# Nanobody design against a molybdopterin synthase sulfur carrier subunit

A phenylalanine in a loop, with glutamates and an aspartate close by, marked the site on this target, the molybdopterin synthase sulfur carrier subunit from Bacillales. The binder was a 114-residue nanobody. All structures and effects on binding described here came from computational prediction, not laboratory measurement.

Target sequence: MIKVLFFAGMQEAAGTSEMTWDRETVTVEEVRKHVQEVYPQLVQAGVVPVAVNEEFAGEEDPVQAGDTVAFIPPVSGG

Starting nanobody: QVQLVESGGGLVQAEGSLRLSCLVSGDTDFSAGMGWYRQAPGKQREFVARIRRSGSTQYADSVRGRFTISKDNSKKTLYLQMGSLQPEDTAVYYCRLHTEYYYWGQGTQVTVSS

The predicted pose of the binder on its target:
Amino acid sequence: MIKVLFFAGMQEAAGTSEMTWDRETVTVEEVRKHVQEVYPQLVQAGVVPVAVNEEFAGEEDPVQAGDTVAFIPPVSGG
Amino acid sequence: QVQLVESGGGLVQAEGSLRLSCLVSGDTDFSAGMGWYRQAPGKQREFVARIRRSGSTQYADSVRGRFTISKDNSKKTLYLQMGSLQPEDTAVYYCRLHTEYYYWGQGTQVTVSS
């Protein structure tokens, strides 16, 4: 199980602070796509910074079962 | 400004070795995690290895056992020791600092001939 956390406007737009995804190994890019499939209203899920287990990660980085992926909207929503 | 400069690439025969370096400069958290990535001709950039802030490491399956990532925080330098190189390791290698900003270096070419 991969745990995904939402904060700030993403938490409000999703209507929840978290979701889970039953996968063994994916990339950060695949997590973003899955989040957008489950919550199409989260238009920013494609661009906000992501941390995997509290370390910032890019599109190519792996995510494994047991990992926590946090979407971190910038404070200046700009 | 943050800058990442990769070096140490070159032409090497199969089963050879190379050591890549990535020098980080600028106003940033040099204790942050870092990683190596590569892009072969006609392919998307892929994860190779990372070293976390804790010092723990992770490798792509295709390189595990052959490559070793390390970091010297005092020298602000990330390393990738590559052994048992094969033609499929041919790519431009990039380093990245794991901060909320996506900083990439220019890359260093590694070419492995058969």

Numbering is sequential along each chain and follows no antibody scheme. In the starting model, the binder's framework residues Tyr37, Arg45, Phe47 and Trp104 met the target's Glu60, Asp61 and Pro62, while the backbone of CDR2 residue Arg53 hydrogen-bonded to target Glu55. In CDR3, Arg96, Glu100 and Tyr102 reached target Asp61, Phe56 and Arg32, respectively. Each design made one substitution in the parent sequence, meaning the best nanobody up to that point, and was compared with it.

## 1. His98→Gly

On a quick pass, His98→Gly seemed to hurt predicted binding, and the parent sequence was kept. This CDR3 histidine had only grazed target Phe56 and Asp61, yet with glycine the nanobody could not be placed reliably. Such light contact hardly explained the loss, so the side chain may also have steadied its own loop.

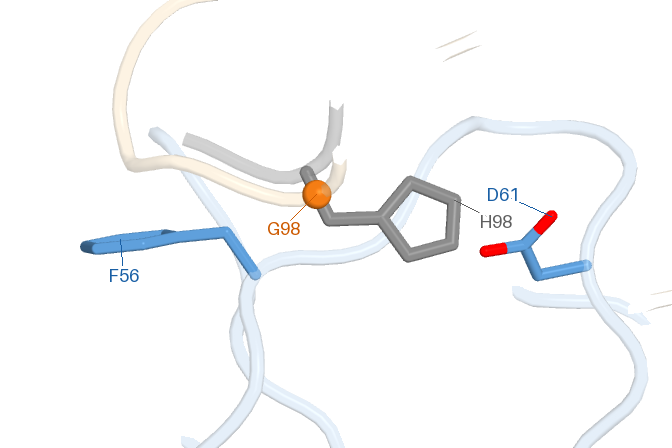
His98→Gly beside target Phe56 and Asp61, with the old side chain in gray, the new residue in orange and the target's residues in blue. Each close-up shows one of several predicted models, with close polar atoms joined by dashes; the text goes by what most predictions agree on, which may be fewer bonds.

## 2. Glu100→Asp

If Glu100→Asp was made, binding was predicted to be poorer, so it was not adopted. The CDR3 glutamate had rested against target Phe56, whereas the aspartate design had no dependable binding position. Aspartate kept the charge but was one methylene shorter, suggesting that reach mattered here.

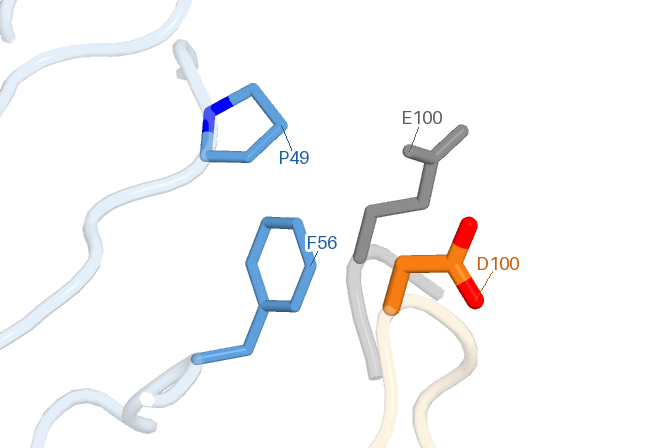
Glu100→Asp with target Pro49 and Phe56.

## 3. Arg50→Phe

Under the Arg50→Phe variant, the modelled interaction was strongly disfavoured, and the parent sequence stood. This CDR2 arginine had lightly brushed target Asp61 and Pro62. Phenylalanine left the arrangement of the complex uncertain, perhaps because a rigid ring fitted poorly where a flexible chain had lain.

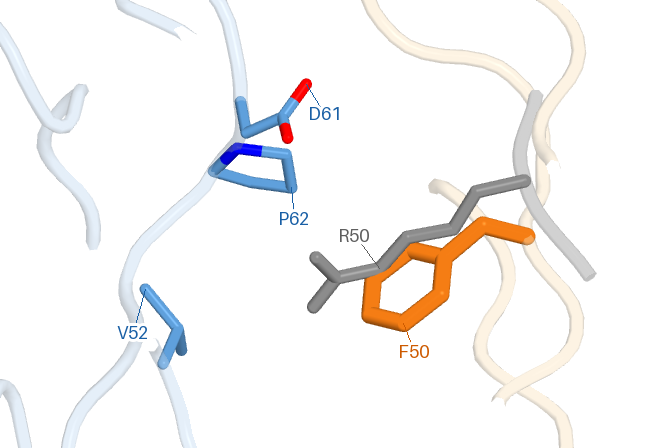
Arg50→Phe with target Val52, Asp61 and Pro62.

## 4. Tyr102→Gly

For Tyr102→Gly, the model expected binding to rise, and this design became the parent sequence. The CDR3 tyrosine had hydrogen-bonded to target Arg32, while glycine made no lasting contact. Elsewhere, binder Phe47 gained packing against target Asp61, and binder Arg50 formed a salt bridge to it. Binder Arg96 gave up its own bridge to that aspartate and settled against target Gly58. Removing the ring may have let the nanobody seat itself differently.

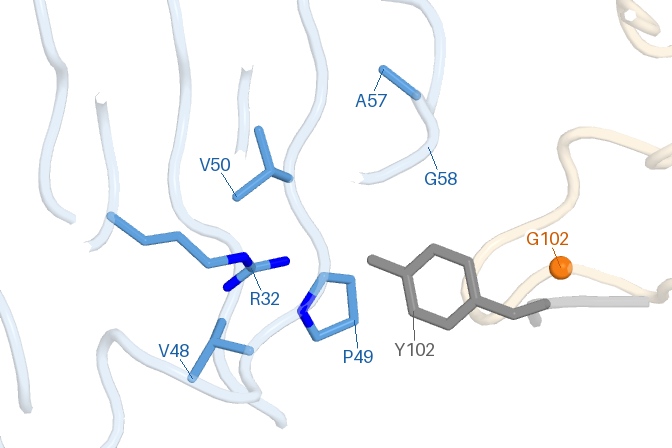
Tyr102→Gly with target Arg32, Pro49, Ala57 and Gly58 among the residues drawn.

## 5. Arg96→Phe

Once Arg96→Phe was introduced, the nanobody became a much weaker binder in the prediction, and the substitution was dropped. Arginine, at the base of CDR3, had lain against target Gly58; phenylalanine yielded no trustworthy placement. A flexible, positive side chain probably suited this acidic stretch better than a neutral ring.

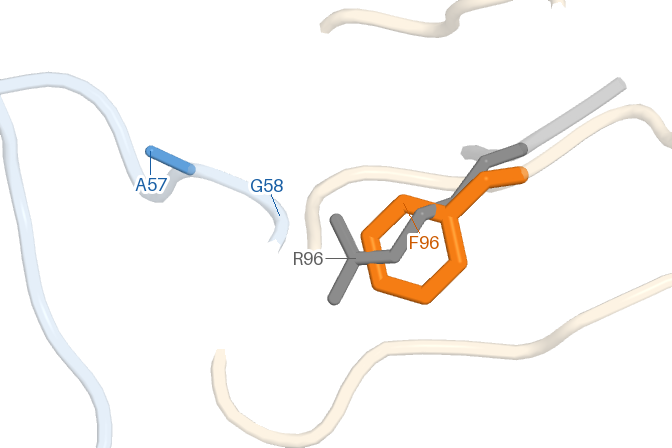
Arg96→Phe with target Ala57 and Gly58.

## 6. Arg50→Trp

At a quick look, Arg50→Trp appeared to harm computed binding, so arginine stayed. Its salt bridge to target Asp61 gave way to tryptophan packing against target Glu55 and Asp61. Binder Phe47 lost its contact with that aspartate, and binder Arg96 left target Gly58. The bulky indole may have pushed neighbouring parts of the interface apart.

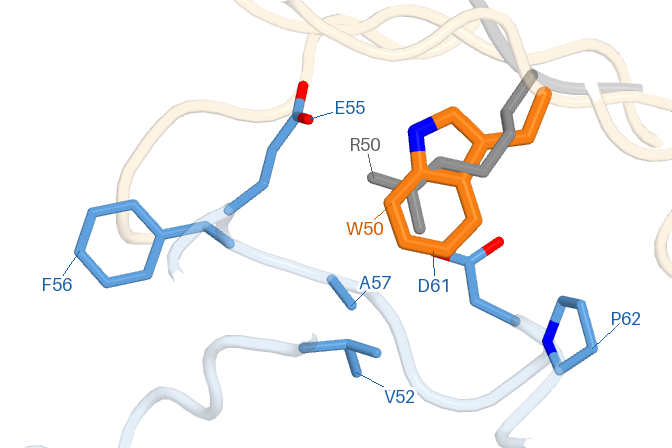
Arg50→Trp with target Glu55, Phe56, Asp61 and their neighbours.

## 7. Arg50→Asn

If Arg50→Asn was made, binding was expected to be comparable, and the parent sequence was unchanged. Asparagine lost the salt bridge and only skimmed target Asp61, while binder Arg45 gained packing against target Glu60. The bridge therefore looked dispensable, or else the new framework contact made up for it.

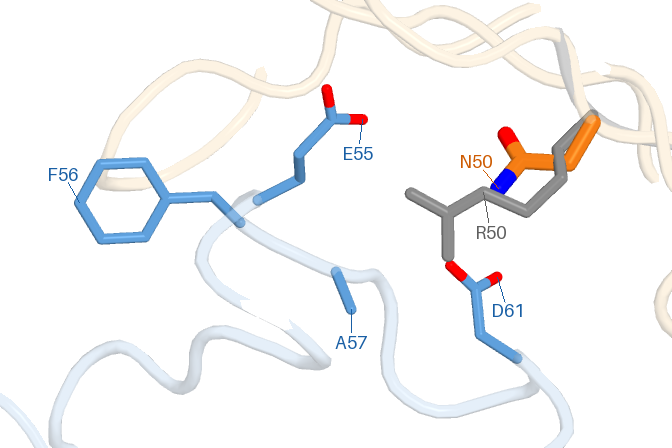
Arg50→Asn with target Glu55, Phe56, Ala57 and Asp61.

## 8. Gly102→Ala

Under Gly102→Ala, interaction with the target was predicted to be heavily disfavoured, and glycine was retained. Neither residue held a steady contact, but binder Arg96 came away from target Gly58 and binder Tyr101 from target Pro49. Since tyrosine and alanine both fared worse than glycine, CDR3 may have needed a backbone shape that glycine adopts most easily.

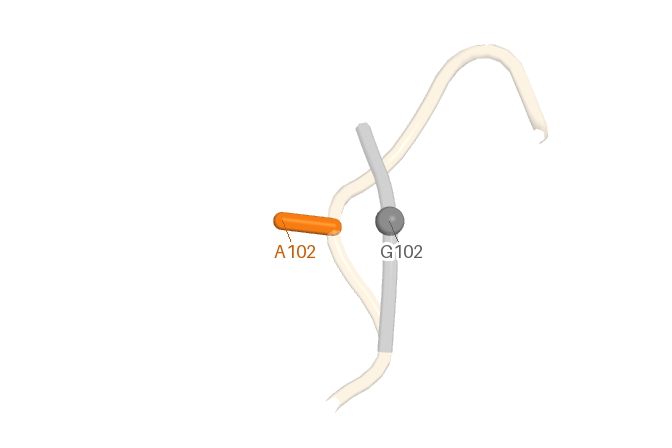
Gly102→Ala, with no target residue near enough to be drawn.

## 9. Glu100→Tyr

For Glu100→Tyr, binding was expected to rise, and the substitution joined Gly102 in the parent sequence. Tyrosine kept the glutamate's contacts with target Pro49 and Phe56, and it also packed against target Ile72 and hydrogen-bonded to that residue's backbone. Binder His98 gained packing with target Phe56, as did binder Arg45 with target Glu60. A ring tipped with a hydroxyl plausibly matched this nonpolar patch better than a carboxylate.

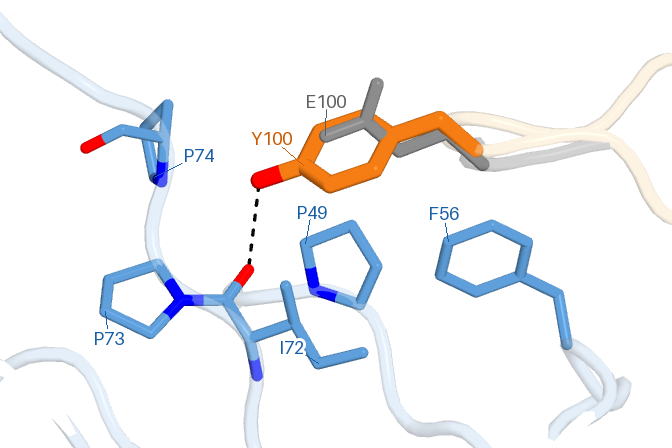
Glu100→Tyr with target Pro49, Phe56, Ile72, Pro73 and Pro74.

## 10. His98→Gly alongside Tyr100

Once His98→Gly was introduced into the new parent sequence, predicted binding became far weaker, and histidine was kept. Its ring now lay against target Phe56, and without it the model again found no reliable placement. The penalty was larger than in design 1, consistent with the histidine having taken on more of the packing.

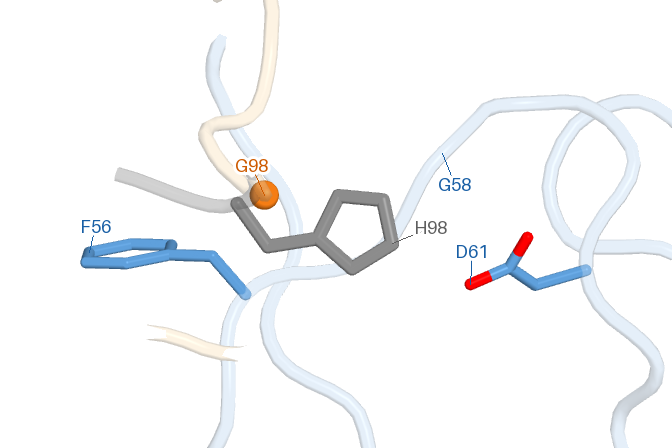
His98→Gly laid onto the earlier design's pose, with target Phe56, Gly58 and Asp61.

## 11. Arg52→His

A quick pass on Arg52→His suggested that it helped modelled binding, and it was carried forward. The CDR2 arginine had simply leaned on target Glu55, whereas histidine hydrogen-bonded to it. The shorter, less mobile side chain may have presented a donor at a better distance from the carboxylate.

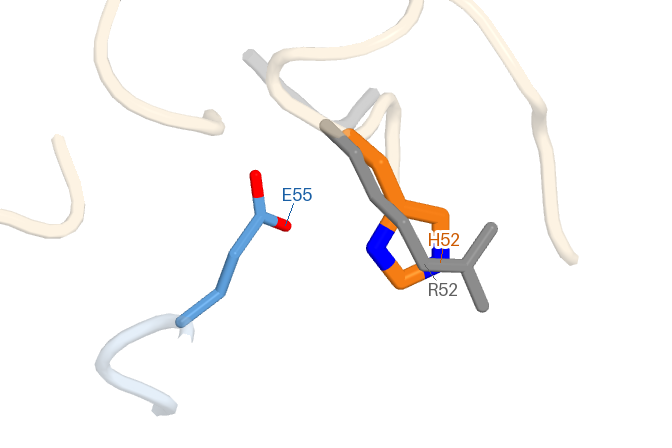
Arg52→His with target Glu55.

## 12. Arg50→Ile

With Arg50→Ile made, predicted binding was comparable, and the parent sequence kept arginine. By now that arginine formed salt bridges with target Glu55 and Asp61, hydrogen-bonded to the backbone of target Phe56 and rested on target Ala57. Isoleucine scarcely reached Asp61, but binder His98 gained a hydrogen bond to that aspartate and packing against Ala57, which may have compensated.

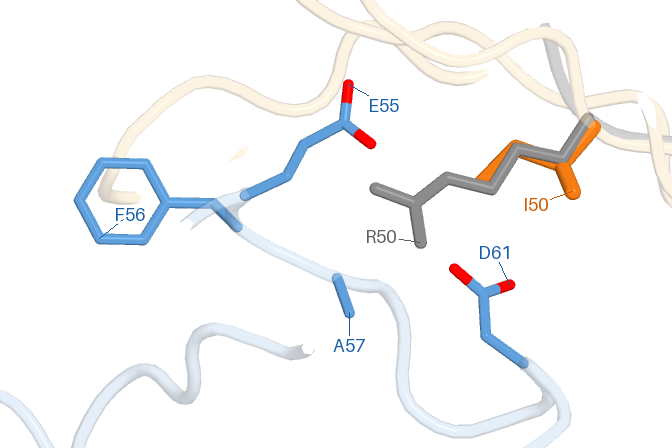
Arg50→Ile with target Glu55, Phe56, Ala57 and Asp61.

## 13. Gly33→Arg

Under the Gly33→Arg variant, the computed interaction was sharply disfavoured, and the design was set aside. This CDR1 glycine had no persistent contact with the target, and arginine left the binding position unresolved. Although a positive charge could complement the acidic loop, there was probably too little room for so long a side chain.

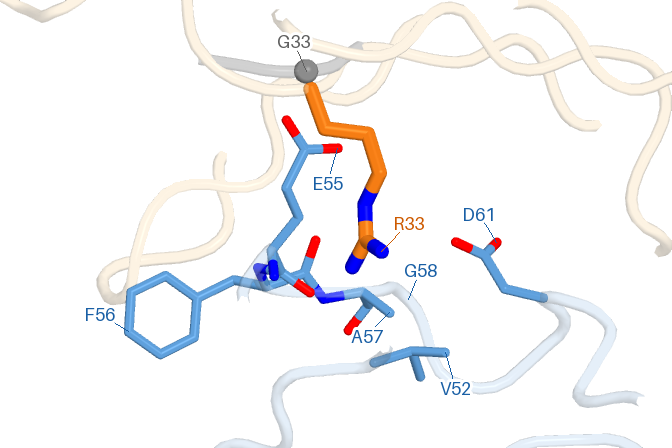
Gly33→Arg laid onto the earlier design's pose, with target Glu55, Phe56, Asp61 and their neighbours.

## 14. Tyr100→Glu

For Tyr100→Glu, the model expected binding to fall, so tyrosine remained. Glutamate still touched target Pro49 and Phe56 but lost both the packing and the backbone hydrogen bond at target Ile72. Binder His98 also lost its packing against Phe56. This reversal supported the reading of design 9, now with binder His52 present.

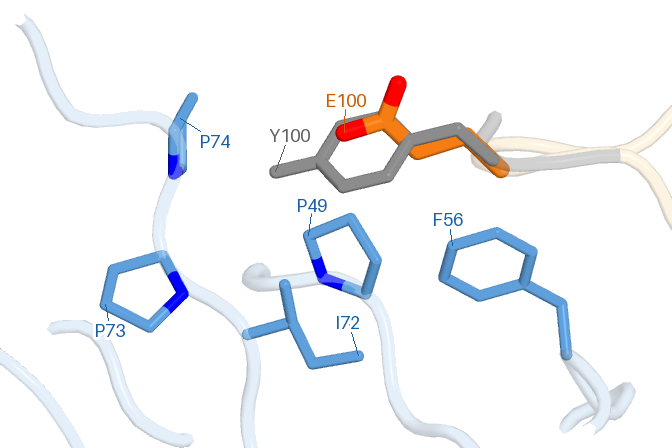
Tyr100→Glu with target Pro49, Phe56, Ile72, Pro73 and Pro74.

## 15. Thr99→Leu

Once Thr99→Leu was introduced, the nanobody was predicted to be a far weaker binder, and threonine was kept. Both side chains made only glancing contact with target Phe56, so the contacts did not explain the result. The small, branched threonine may have helped shape CDR3 between His98 and Tyr100.

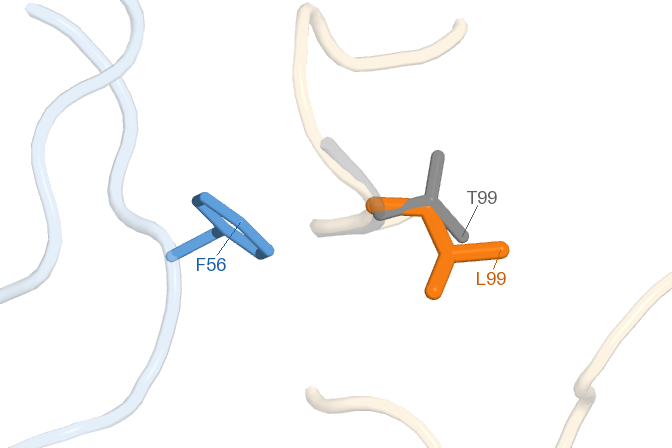
Thr99→Leu with target Phe56.

## 16. Gln58→Trp

On a quick reading, Gln58→Trp seemed to hurt predicted binding badly, and it was not taken up. Both residues packed against target Pro62 from CDR2. With tryptophan, however, binder His52 lost its hydrogen bond to target Glu55, which bonded to the backbone of binder Gly33 instead. The large ring may have shifted how CDR2 met the target.

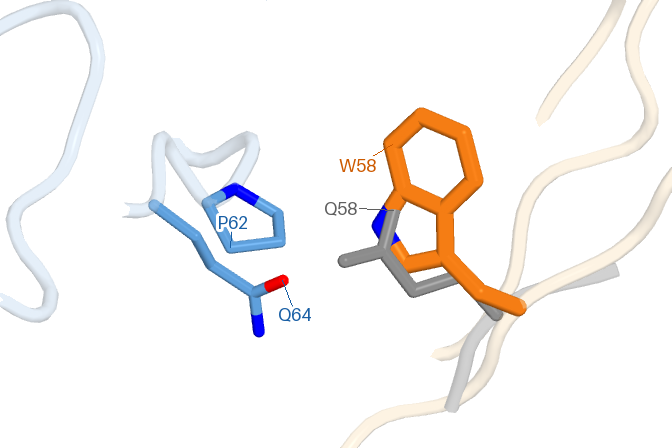
Gln58→Trp with target Pro62 and Gln64.

## 17. Tyr100→Trp

If Tyr100→Trp was made, binding was expected to be much poorer, so the parent sequence stood. Tryptophan preserved the contacts with target Pro49 and Phe56 and the hydrogen bond to the backbone of target Ile72, but its packing moved from Ile72 to target Pro74. That modest change only partly explained so large a loss; the patch may have fitted tyrosine's shape closely.

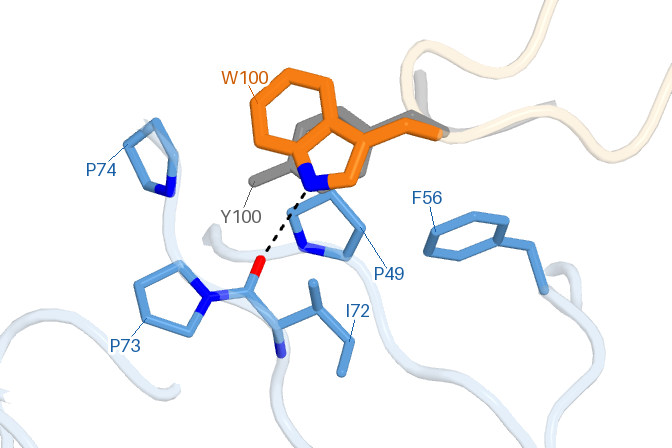
Tyr100→Trp with target Pro49, Phe56, Ile72, Pro73 and Pro74.

## 18. Arg50→His

Under Arg50→His, the predicted interaction was strongly disfavoured, and arginine was retained. Histidine only brushed target Glu55 and Asp61, giving up the salt bridges and the contacts with target Phe56 and Ala57. Isoleucine had lost these too without a clear cost, so the likelier problem was the aromatic ring, a feature shared with phenylalanine and tryptophan.

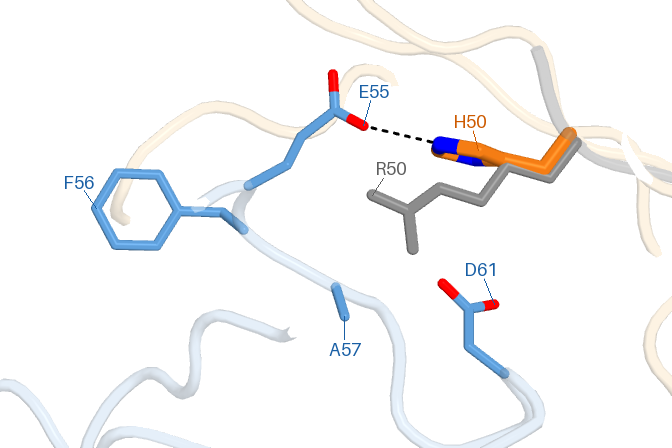
Arg50→His with target Glu55, Phe56, Ala57 and Asp61.

## The final design and the target's preferences

The best overall was design 11, which carried Arg52→His, Glu100→Tyr and Tyr102→Gly. It was predicted to bind far better than the starting nanobody, and its interface was modelled with confidence.

Final sequence: QVQLVESGGGLVQAEGSLRLSCLVSGDTDFSAGMGWYRQAPGKQREFVARIHRSGSTQYADSVRGRFTISKDNSKKTLYLQMGSLQPEDTAVYYCRLHTYYGYWGQGTQVTVSS

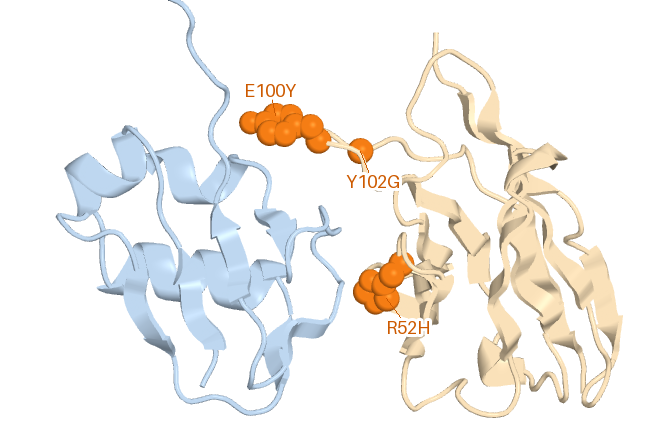
The whole final complex, with the target in pale blue, the binder in pale orange and the side chains that differ from the start as orange spheres.

The predictions favoured a binder that covered the nonpolar patch around target Phe56 and offered polar partners to the adjacent acids. In CDR3, this meant histidine at 98 against Phe56 and tyrosine at 100 spanning target Pro49, Phe56 and Ile72, with a hydrogen bond to the Ile72 backbone. Arginine was preferred at 96, against target Gly58, as were threonine at 99 and glycine at 102, which probably acted through loop shape.

In CDR2, the predictions favoured a compact hydrogen-bonding histidine at 52 facing target Glu55, and glutamine over tryptophan at 58 beside target Pro62. Binder position 50 accepted arginine, asparagine or isoleucine, so its salt bridges appeared optional. Framework Tyr37, Arg45 and Phe47 met target Glu60 to Pro62, and the backbone of binder Arg53 bonded to target Glu55, although none of these positions was varied.

The binder substitutions that the predictions argued against were aromatic rings at 50 and 96, larger side chains at 33, 58, 99 and 102, glycine at 98, and an acid or tryptophan at 100.